# Fitting a nanobody to the helical face of a DUF1320 protein

A helical surface where glycine and alanine sit among charged residues poses a double problem: a binder must fit closely against shallow, nonpolar ground while accommodating the charges around it. The target here was such a surface on a DUF1320 domain-containing protein from Rhodobacterales. Nothing was measured, and all structures and outcomes were computed predictions.

Target sequence: MDYTSQQELETRYGRRLLVDLTDRSDEPTGVIDAAIVSAAITSAQALVDGFLANHYALPLAEVPDLVAKVTRALVIYELHIYDAPEKIAAEEKKARETLKGIGEGKIRLPIAGVEPAEKPENDVRFTKRERPMSADSMKSYI

Starting nanobody: QVQLVESGGGLVQAGGSLRLSCAASGSISRFNLVGWYRQAPGKQRELVAAIYRSGTTNYADSVKGRFTLSRDNAKNTVYLQMNSLKPEDTAVYYCNVVLSEEYWGQGTQVTVSS

Predicted starting complex, target first:
Amino acid sequence: MDYTSQQELETRYGRRLLVDLTDRSDEPTGVIDAAIVSAAITSAQALVDGFLANHYALPLAEVPDLVAKVTRALVIYELHIYDAPEKIAAEEKKARETLKGIGEGKIRLPIAGVEPAEKPENDVRFTKRERPMSADSMKSYI
Amino acid sequence: QVQLVESGGGLVQAGGSLRLSCAASGSISRFNLVGWYRQAPGKQRELVAAIYRSGTTNYADSVKGRFTLSRDNAKNTVYLQMNSLKPEDTAVYYCNVVLSEEYWGQGTQVTVSS
């Protein structure tokens, strides 16, 4: 599942900017190079997934707005192969700070199953007490 | 703080092979993502290959079938085996790991001559 799209990038940053950033041939075509955009999205999503995987099962069932926003900020910054404008660089820095907060568990995403499949070992299973019907450990109660 | 040291870059002729290594200062089995990116002059940085904690791999289409990512948890090292190299593979290759923070190596140059 893609966290953003060329169309979302066009909506956020404008078609002209994307042409300027991606039309890199010796003879300008006047159109957005979709392969360059796609590669940037793939690269940014791999990095974003690295931060998400600490607390969320992948692939995501749906893409929260915050994930799409940070992904777009990373993509547009990456497309600036030369110096990026200060505002674009600042948005990318904020996006990386947000990703760090997600990876540290300080920012929680509104996704079903807040705790991901990767769980710390927890003795809900070392199971000090058993029941067939006992109160212990098999805590579905929370 | 994690330190990453890349090695194995160099000059090679088209069709040749190189193996990049990335040695980490901590256990690589803990990272959610371990992988390689590359950047050539005048081009954006792009993903080459990544492996997630789950064991799932992700390769760029341009390298599928030619490059193989692997990890040796006992040595805390990630490898990128690069076969059938093309001039288009010329770039600085960066090792990258992610947990709650991201860490990057300094990069190693790969140059593929025609």
């Amino acid at each position: 599942m893609d966290y953003t799209s060329q169309q979302e990038l066009e909506t956020r940053y404008g078609r002209r900017l994307l042409v300027d950033l991606t039309d890199r041939s010796d003879e300008p075509t006047g159109v957005i190079d979709a392969a360059i955009v796609s590669a940037a999205i793939t690269s940014a999503q791999a990095l974003v997934d690295g931060f998400l995987a600490n607390h969320y099962a992948l692939p995501l069932a749906e893409v929260p707005d915050l994930v799409a926003k940070v992904t777009r900020a990373l993509v547009i910054y990456e497309l600036h192969i030369y110096d990026a404008p200060e505002k674009i660089a600042a948005e990318e820095k904020k996006a990386r700070e947000t990703l760090k907060g997600i990876g540290e568990g300080k920012i929680r995403l509104p996704i079903a199953g807040v705790e991901p499949a990767e769980k710390p070992e927890n003795d809900v299973r070392f199971t000090k007490r058993e029941r067939p019907m006992s109160a212990d450990s098999m805590k579905s109660y929370i | 703080q994690v330190q990453l040291v890349e090695s194995g870059g160099g000059l090679v002729q088209a069709g040749g092979s190189l193996r990049l290594s990335c040695a980490a200062s901590g256990s690589i089995s803990r990272f959610n993502l371990v992988g390689w990116y590359r950047q050539a002059p005048g081009k954006q940085r792009e993903l080459v290959a990544a492996i997630y904690r789950s064991g799932t791999t992700n390769y760029a289409d341009s390298v599928k079938g030619r490059f193989t990512l692997s990890r040796d948890n006992a040595k805390n090292t990630v490898y990128l085996q690069m076969n059938s190299l093309k001039p288009e593979d010329t770039a600085v290759y960066y090792c990258n790991v992610v947990l709650s923070e991201e860490y990057w190596g300094q990069g190693t140059q790969v140059t593929v001559s025609s």

Numbering ran sequentially along each chain, without an antibody scheme. Every trial began from the working design, the best so far.

## The central helix and the CDR3 edge

Trial 1 changed L to G at position 33 (CDR1), Y to E at 52 (CDR2) and E to K at 102 (CDR3). The modelled interface deteriorated sharply, and no reliable pose emerged. The original residues had met target G50, D49 and R96, respectively. Lost packing and two new like-charge pairings were all plausible causes.

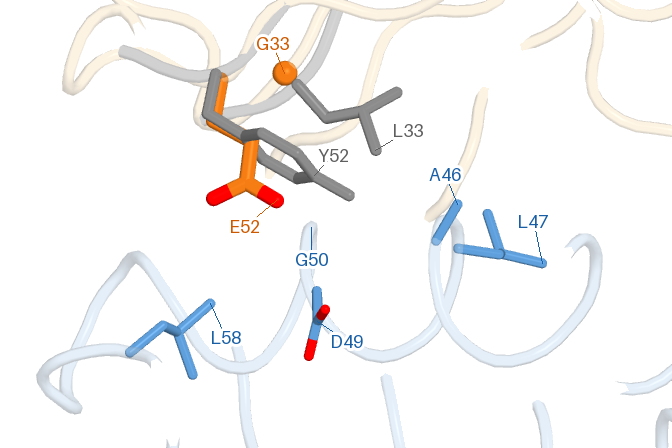
Y52E and L33G overlaid on the earlier pose near target D49 and G50, with old side chains gray, new ones orange and target residues blue. Each close-up shows one of several predicted models, with close polar atoms joined by dashes; the text follows the consensus of the predictions, so the two can differ.

Trial 2 changed E to D at position 101 in CDR3, and the modelled interface improved. The shorter acid kept its salt bridge to target K100 but no longer lay close to target E104, which probably relieved repulsion. This became the working design.

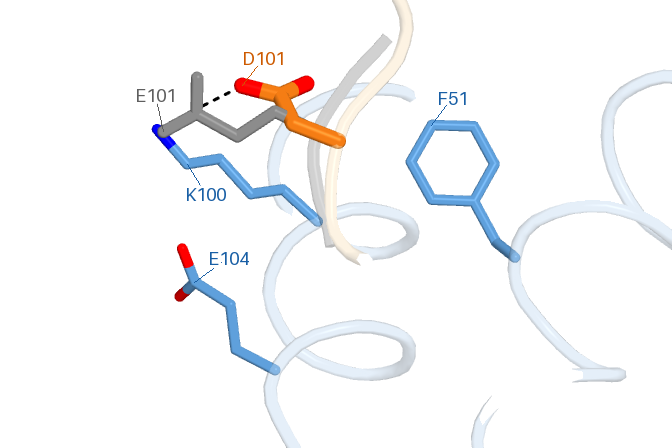
E101D beside target K100 and E104.

Trial 3 changed N to R at position 58 (CDR2), with L to R at 99 and S to I at 100 (CDR3). Predicted binding was essentially unchanged, so none was kept. R58 gained a salt bridge to target D49, R99 stayed peripheral, and I100 still rested against target E104. Lost CDR1 contacts may have offset the gain.

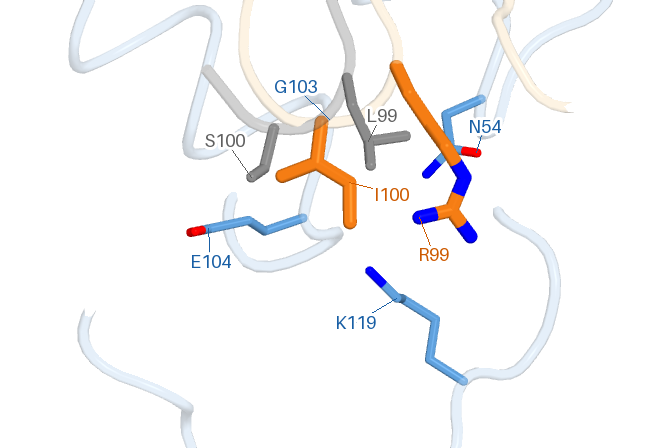
S100I and L99R with target N54 and E104.

Trial 4 changed F to I at position 31 and L to S at 33 (CDR1), plus T to S at 56 (CDR2). The result was expected to be a much stronger binder, and all three were carried forward. Positions 31 and 56 made no lasting contact, while S33 gave up leucine's packing on target A46 and G50. The pose shifted: binder N32 left target G50, Y52 settled onto it, and R53 hydrogen-bonded to target N54. The smaller serine may have allowed this reseating, but its effect was not isolated.

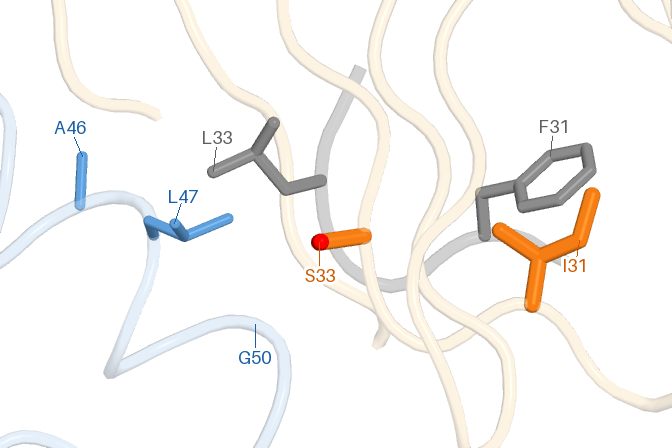
L33S and F31I with target A46, L47 and G50.

Trial 5 changed V to K at position 98 in CDR3. By the model, the variant was far less likely to bind, and it had no dependable pose. Valine had covered target G50 and F51, a nonpolar patch probably ill suited to a long, charged side chain.

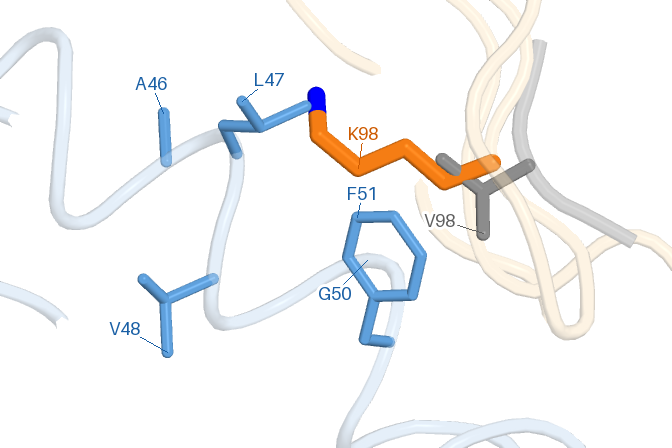
V98K overlaid on the earlier pose near target G50 and F51.

## The CDR1 and CDR2 contacts

Trial 6 changed Y to F at position 52 and R to Q at 53 (CDR2), with S to Y at 100. The modelled interface deteriorated badly, leaving the placement uncertain. Y52 had hydrogen-bonded to the backbone of target A46, which phenylalanine's side chain cannot do. R53 had bonded to target N54, and S100 had touched target E104. Any of the three substitutions could have contributed.

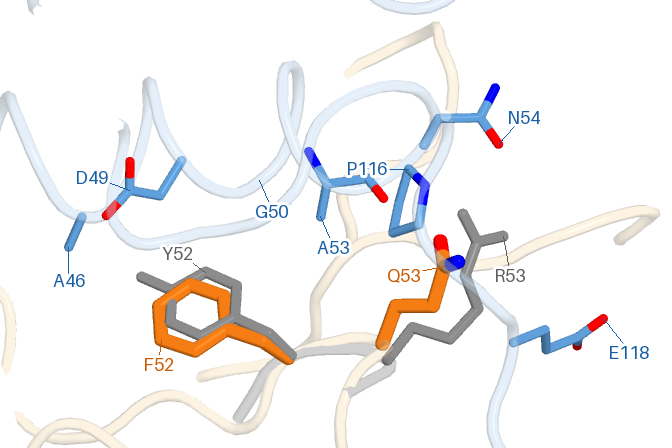
Y52F and R53Q overlaid on the earlier pose near target A46, D49 and N54.

Trial 7 changed S to A at position 33, Y to F at 52 and N to V at 96 (CDR3), giving what was expected to be a weaker binder. A33 still only grazed target G50, and V96 lost a marginal contact with target L47. F52 kept the ring packing without the bond to target A46, and R53 lost a bond to target N54. The tyrosine hydroxyl therefore seemed useful, though it was not tested alone.

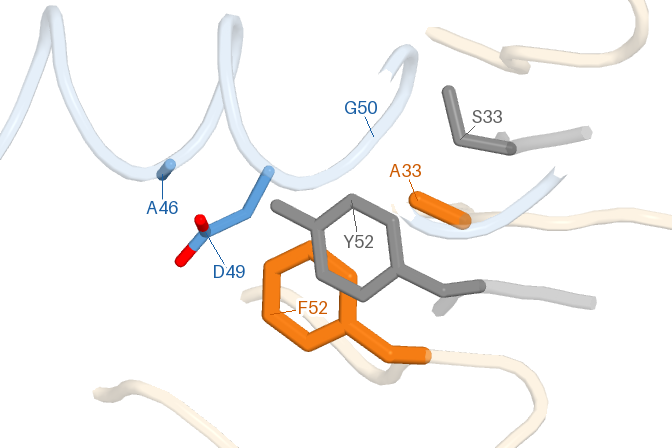
Y52F and S33A with target A46, D49 and G50.

Trial 8 changed R to K at position 30 and N to D at 32 (CDR1), plus S to D at 100. Binding became far less likely, by the model, and no pose could be trusted. R30 had paired with target E118, N32 had rested on target N54, and S100 on target E104. An acid at 100 could have repelled that glutamate.

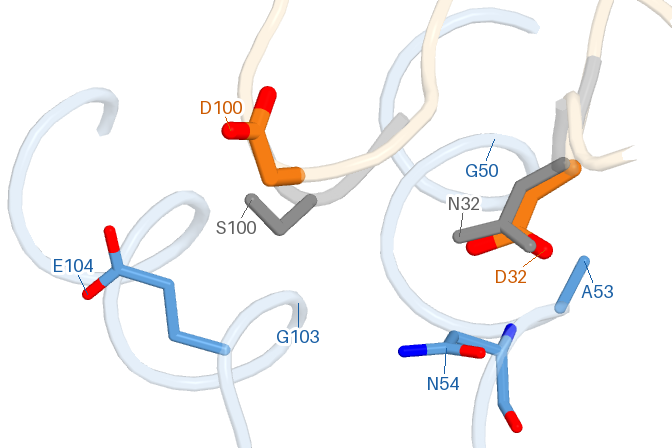
S100D and N32D overlaid on the earlier pose near target N54 and E104.

Trial 9 changed I to F at position 28 (CDR1), S to Y at 33 and R to T at 53, and the modelled interface deteriorated greatly. Position 28 stayed clear of the target, Y33 pressed on target A46 and L47, and T53 lost the bonds to target N54. Framework residues Y37 and Q44 also lost hydrogen bonds, suggesting that the added bulk might have levered the nanobody out of position.

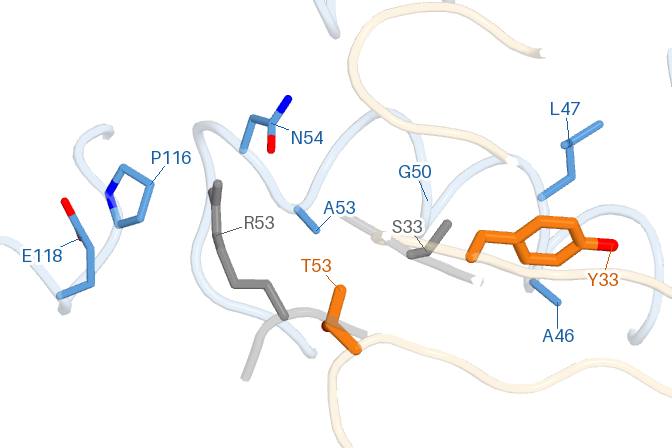
R53T and S33Y with target A46, L47 and N54.

## The CDR2 tip and CDR3

Trial 10 changed I to V at position 28, R to L at 53 and E to S at 102. A weaker binder was expected. The nanobody adopted a different pose, with V28 still out of contact, L53 on target V124 and S102 on target L47. Losing polar links to target N54 and R96 together may have loosened the original arrangement.

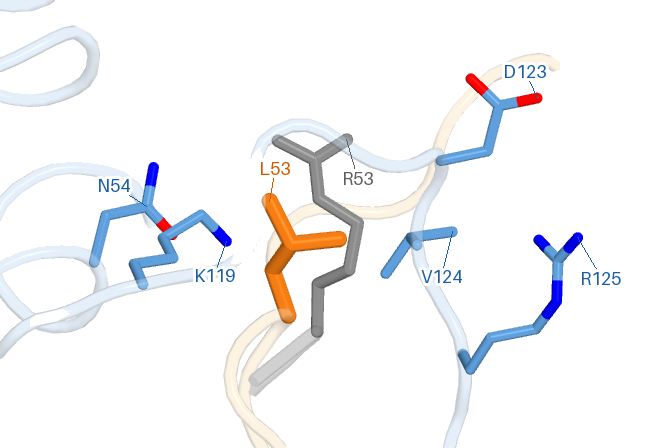
R53L near target V124, with the old binder overlaid on the new pose.

Trial 11 changed S to Y at position 54 (CDR2), V to H at 98 and S to P at 100, which left the nanobody less likely to bind, by the model. It docked differently: Y54, replacing a residue with no steady contact, bonded to target D20 and D23, while H98 met target I81 and Y82 and P100 met target D26. These contacts apparently did not compensate for leaving the patch at target G50 and F51.

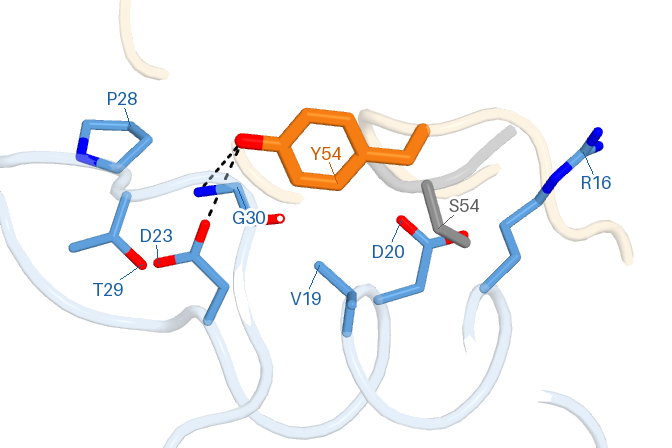
S54Y near target D20, D23 and G30, with the old binder overlaid on the new pose.

## The rim around target N54 and E118

Trial 12 changed N to D at position 32, and the modelled interface deteriorated markedly. D32 still lay against target N54 in a shifted pose, so the contacts offered little explanation. A charge may be costly to shield from water here, and this substitution could have sufficed to cause the decline in trial 8.

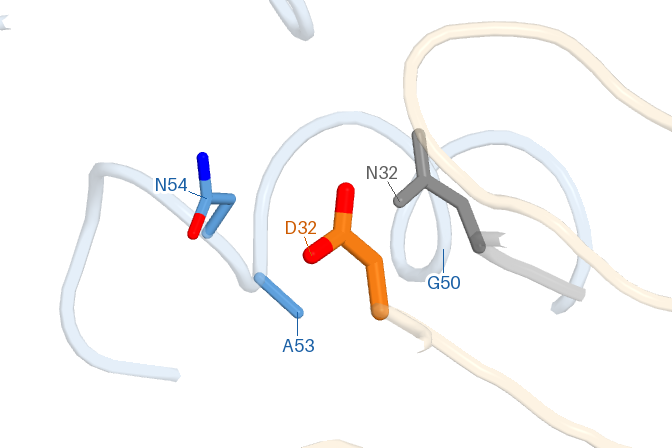
N32D with target G50, A53 and N54.

Trial 13 changed R to K at position 30. The modelled interface held about level, and the substitution was not kept. The salt bridge to target E118 disappeared, suggesting that this peripheral pairing contributed little.

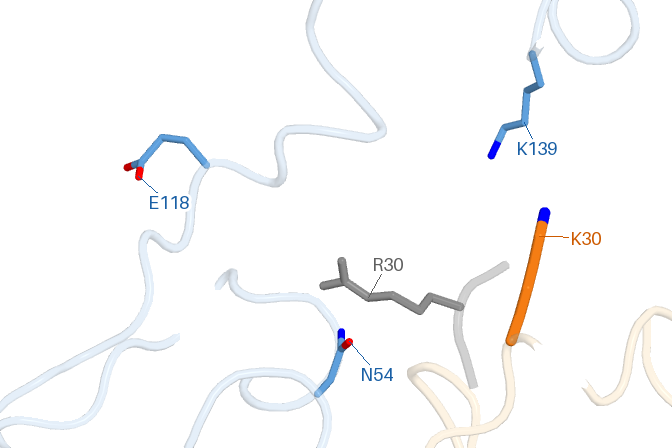
R30K with target N54 and E118.

Trial 14 changed R to S at position 53. By the model, binding was about as likely as before, and arginine stayed. Serine lost contact with target E118 and the backbone of target N54 but kept a hydrogen bond to the N54 side chain, which may have been the part that mattered.

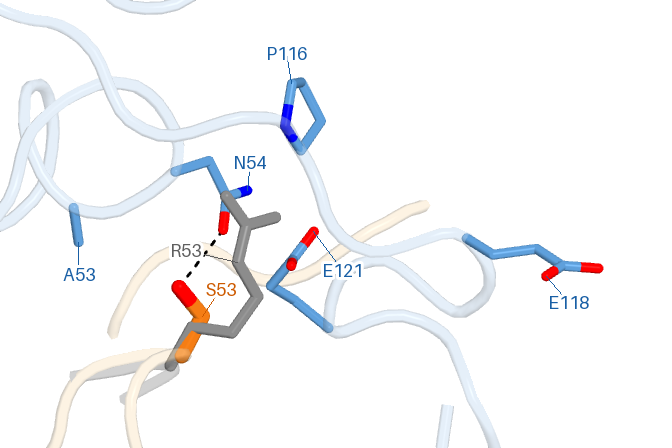
R53S with target A53, N54 and E118.

Trial 15 changed I to L at position 28, with no appreciable effect on expected binding. Neither isomer made steady contact with the target, and the working design stood.

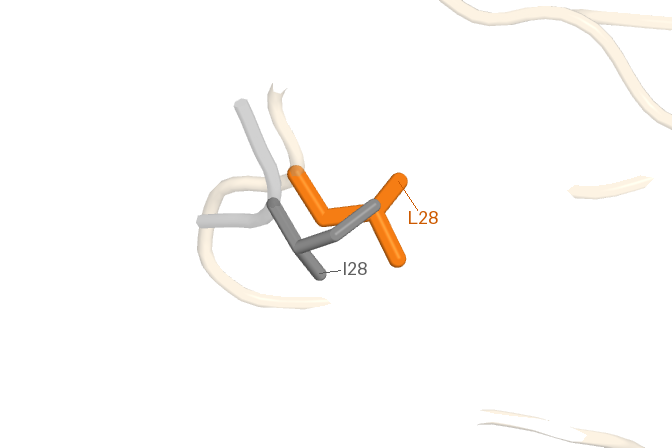
I28L, with no target residue close enough to draw.

## The CDR3 and CDR2 surfaces

Trial 16 changed R to S at position 30, S to T at 54 and E to W at 102. The modelled interface improved, and this became the working design. S30 dropped the pairing with target E118, while T54 gained packing on target A53. W102 gave up the salt bridge to target R96 but spread across target L47, F51, L74, E92 and R96, and binder D101 now paired with R96. The broad ring plausibly suited this partly nonpolar surface, though the gain belonged to all three substitutions together.

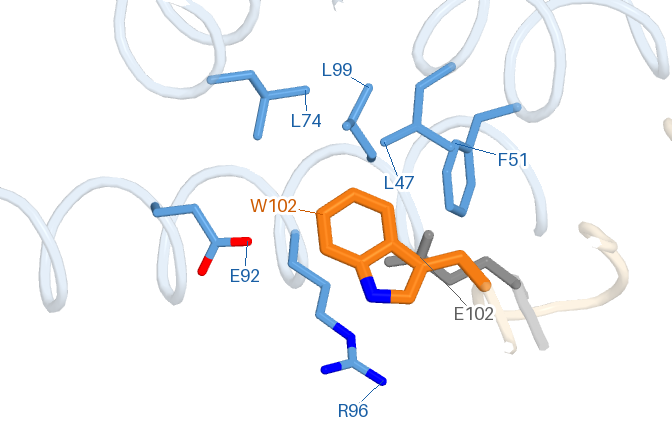
E102W among target L47, F51, L74, E92 and R96.

Trial 17 changed S to R at position 100. The variant was expected to be a much weaker binder and yielded no credible pose. Serine had touched target E104, so a positive charge might have looked complementary. Since isoleucine had been tolerated in trial 3, arginine's length or its charge near target K100 may have been the obstacle.

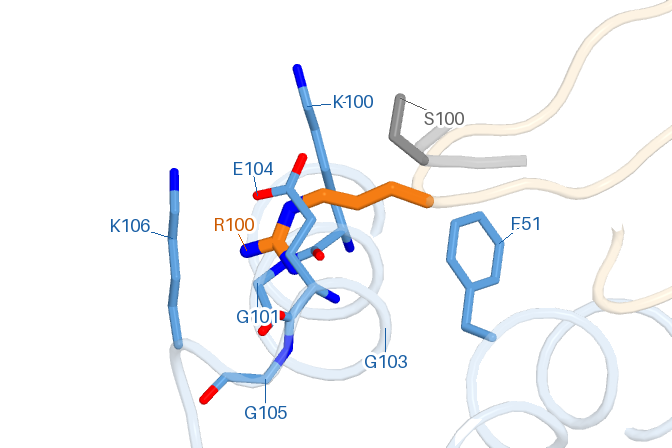
S100R overlaid on the earlier pose near target K100 and E104.

Trial 18 changed S to T at position 33, Y to K at 52 and S to P at 100. The modelled interface deteriorated severely, with no convincing placement. Y52 had bonded to target A46 and covered target D49, G50, A53 and L58, a role lysine could hardly fill. T33 added a branch near target G50, and proline may have distorted the loop beside target E104.

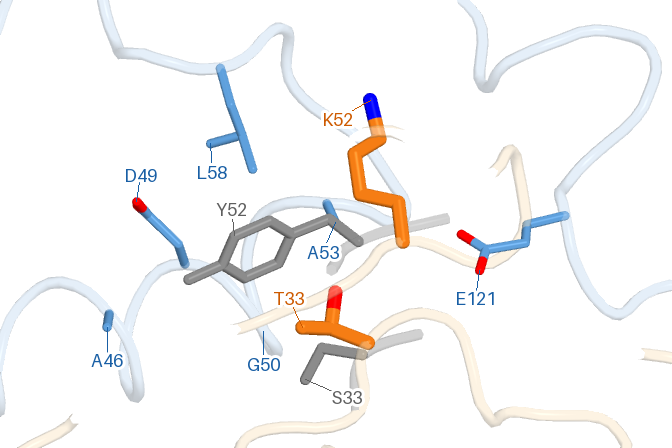
Y52K and S33T overlaid on the earlier pose near target A46, D49 and G50.

## What this target wants

The best design came from trial 16 and carried R30S, F31I, L33S, S54T, T56S, E101D and E102W. It had a confidently modelled interface and was expected to be a much stronger binder than the start.

Final nanobody: QVQLVESGGGLVQAGGSLRLSCAASGSISSINSVGWYRQAPGKQRELVAAIYRTGSTNYADSVKGRFTLSRDNAKNTVYLQMNSLKPEDTAVYYCNVVLSDWYWGQGTQVTVSS

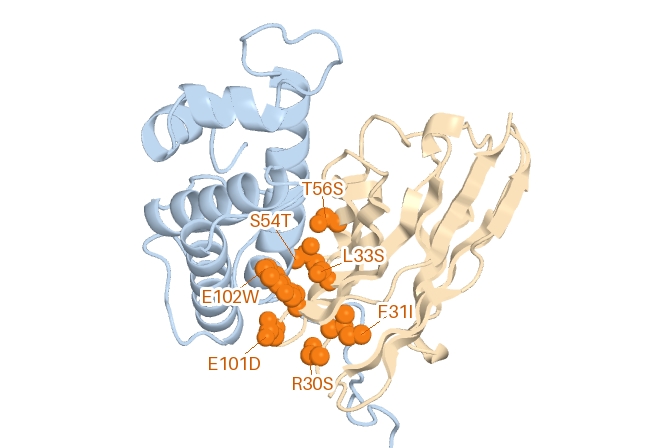
The final complex, with the target pale blue, the binder pale orange and side chains differing from the start as orange spheres.

The predictions favored close packing along the target helix around G50 and F51: tyrosine at binder position 52, compact nonpolar valine at 98 and, with less isolated evidence, tryptophan at 102 and small serine at 33. They preferred a short acid at 101, reaching target K100 or R96 while avoiding E104, and accepted arginine or serine at 53 for bonding to target N54. Framework residues Y37, Q44, L47 and W104 supported the interface but were never varied.

The clearest things to avoid were new charges at close contacts: aspartate at 32, lysine at 98 and arginine at 100. Every variant that replaced Y52 also fared worse, always alongside other substitutions. Conservative changes at 28 and 30 mattered little, and an extra salt bridge did not guarantee better predicted binding.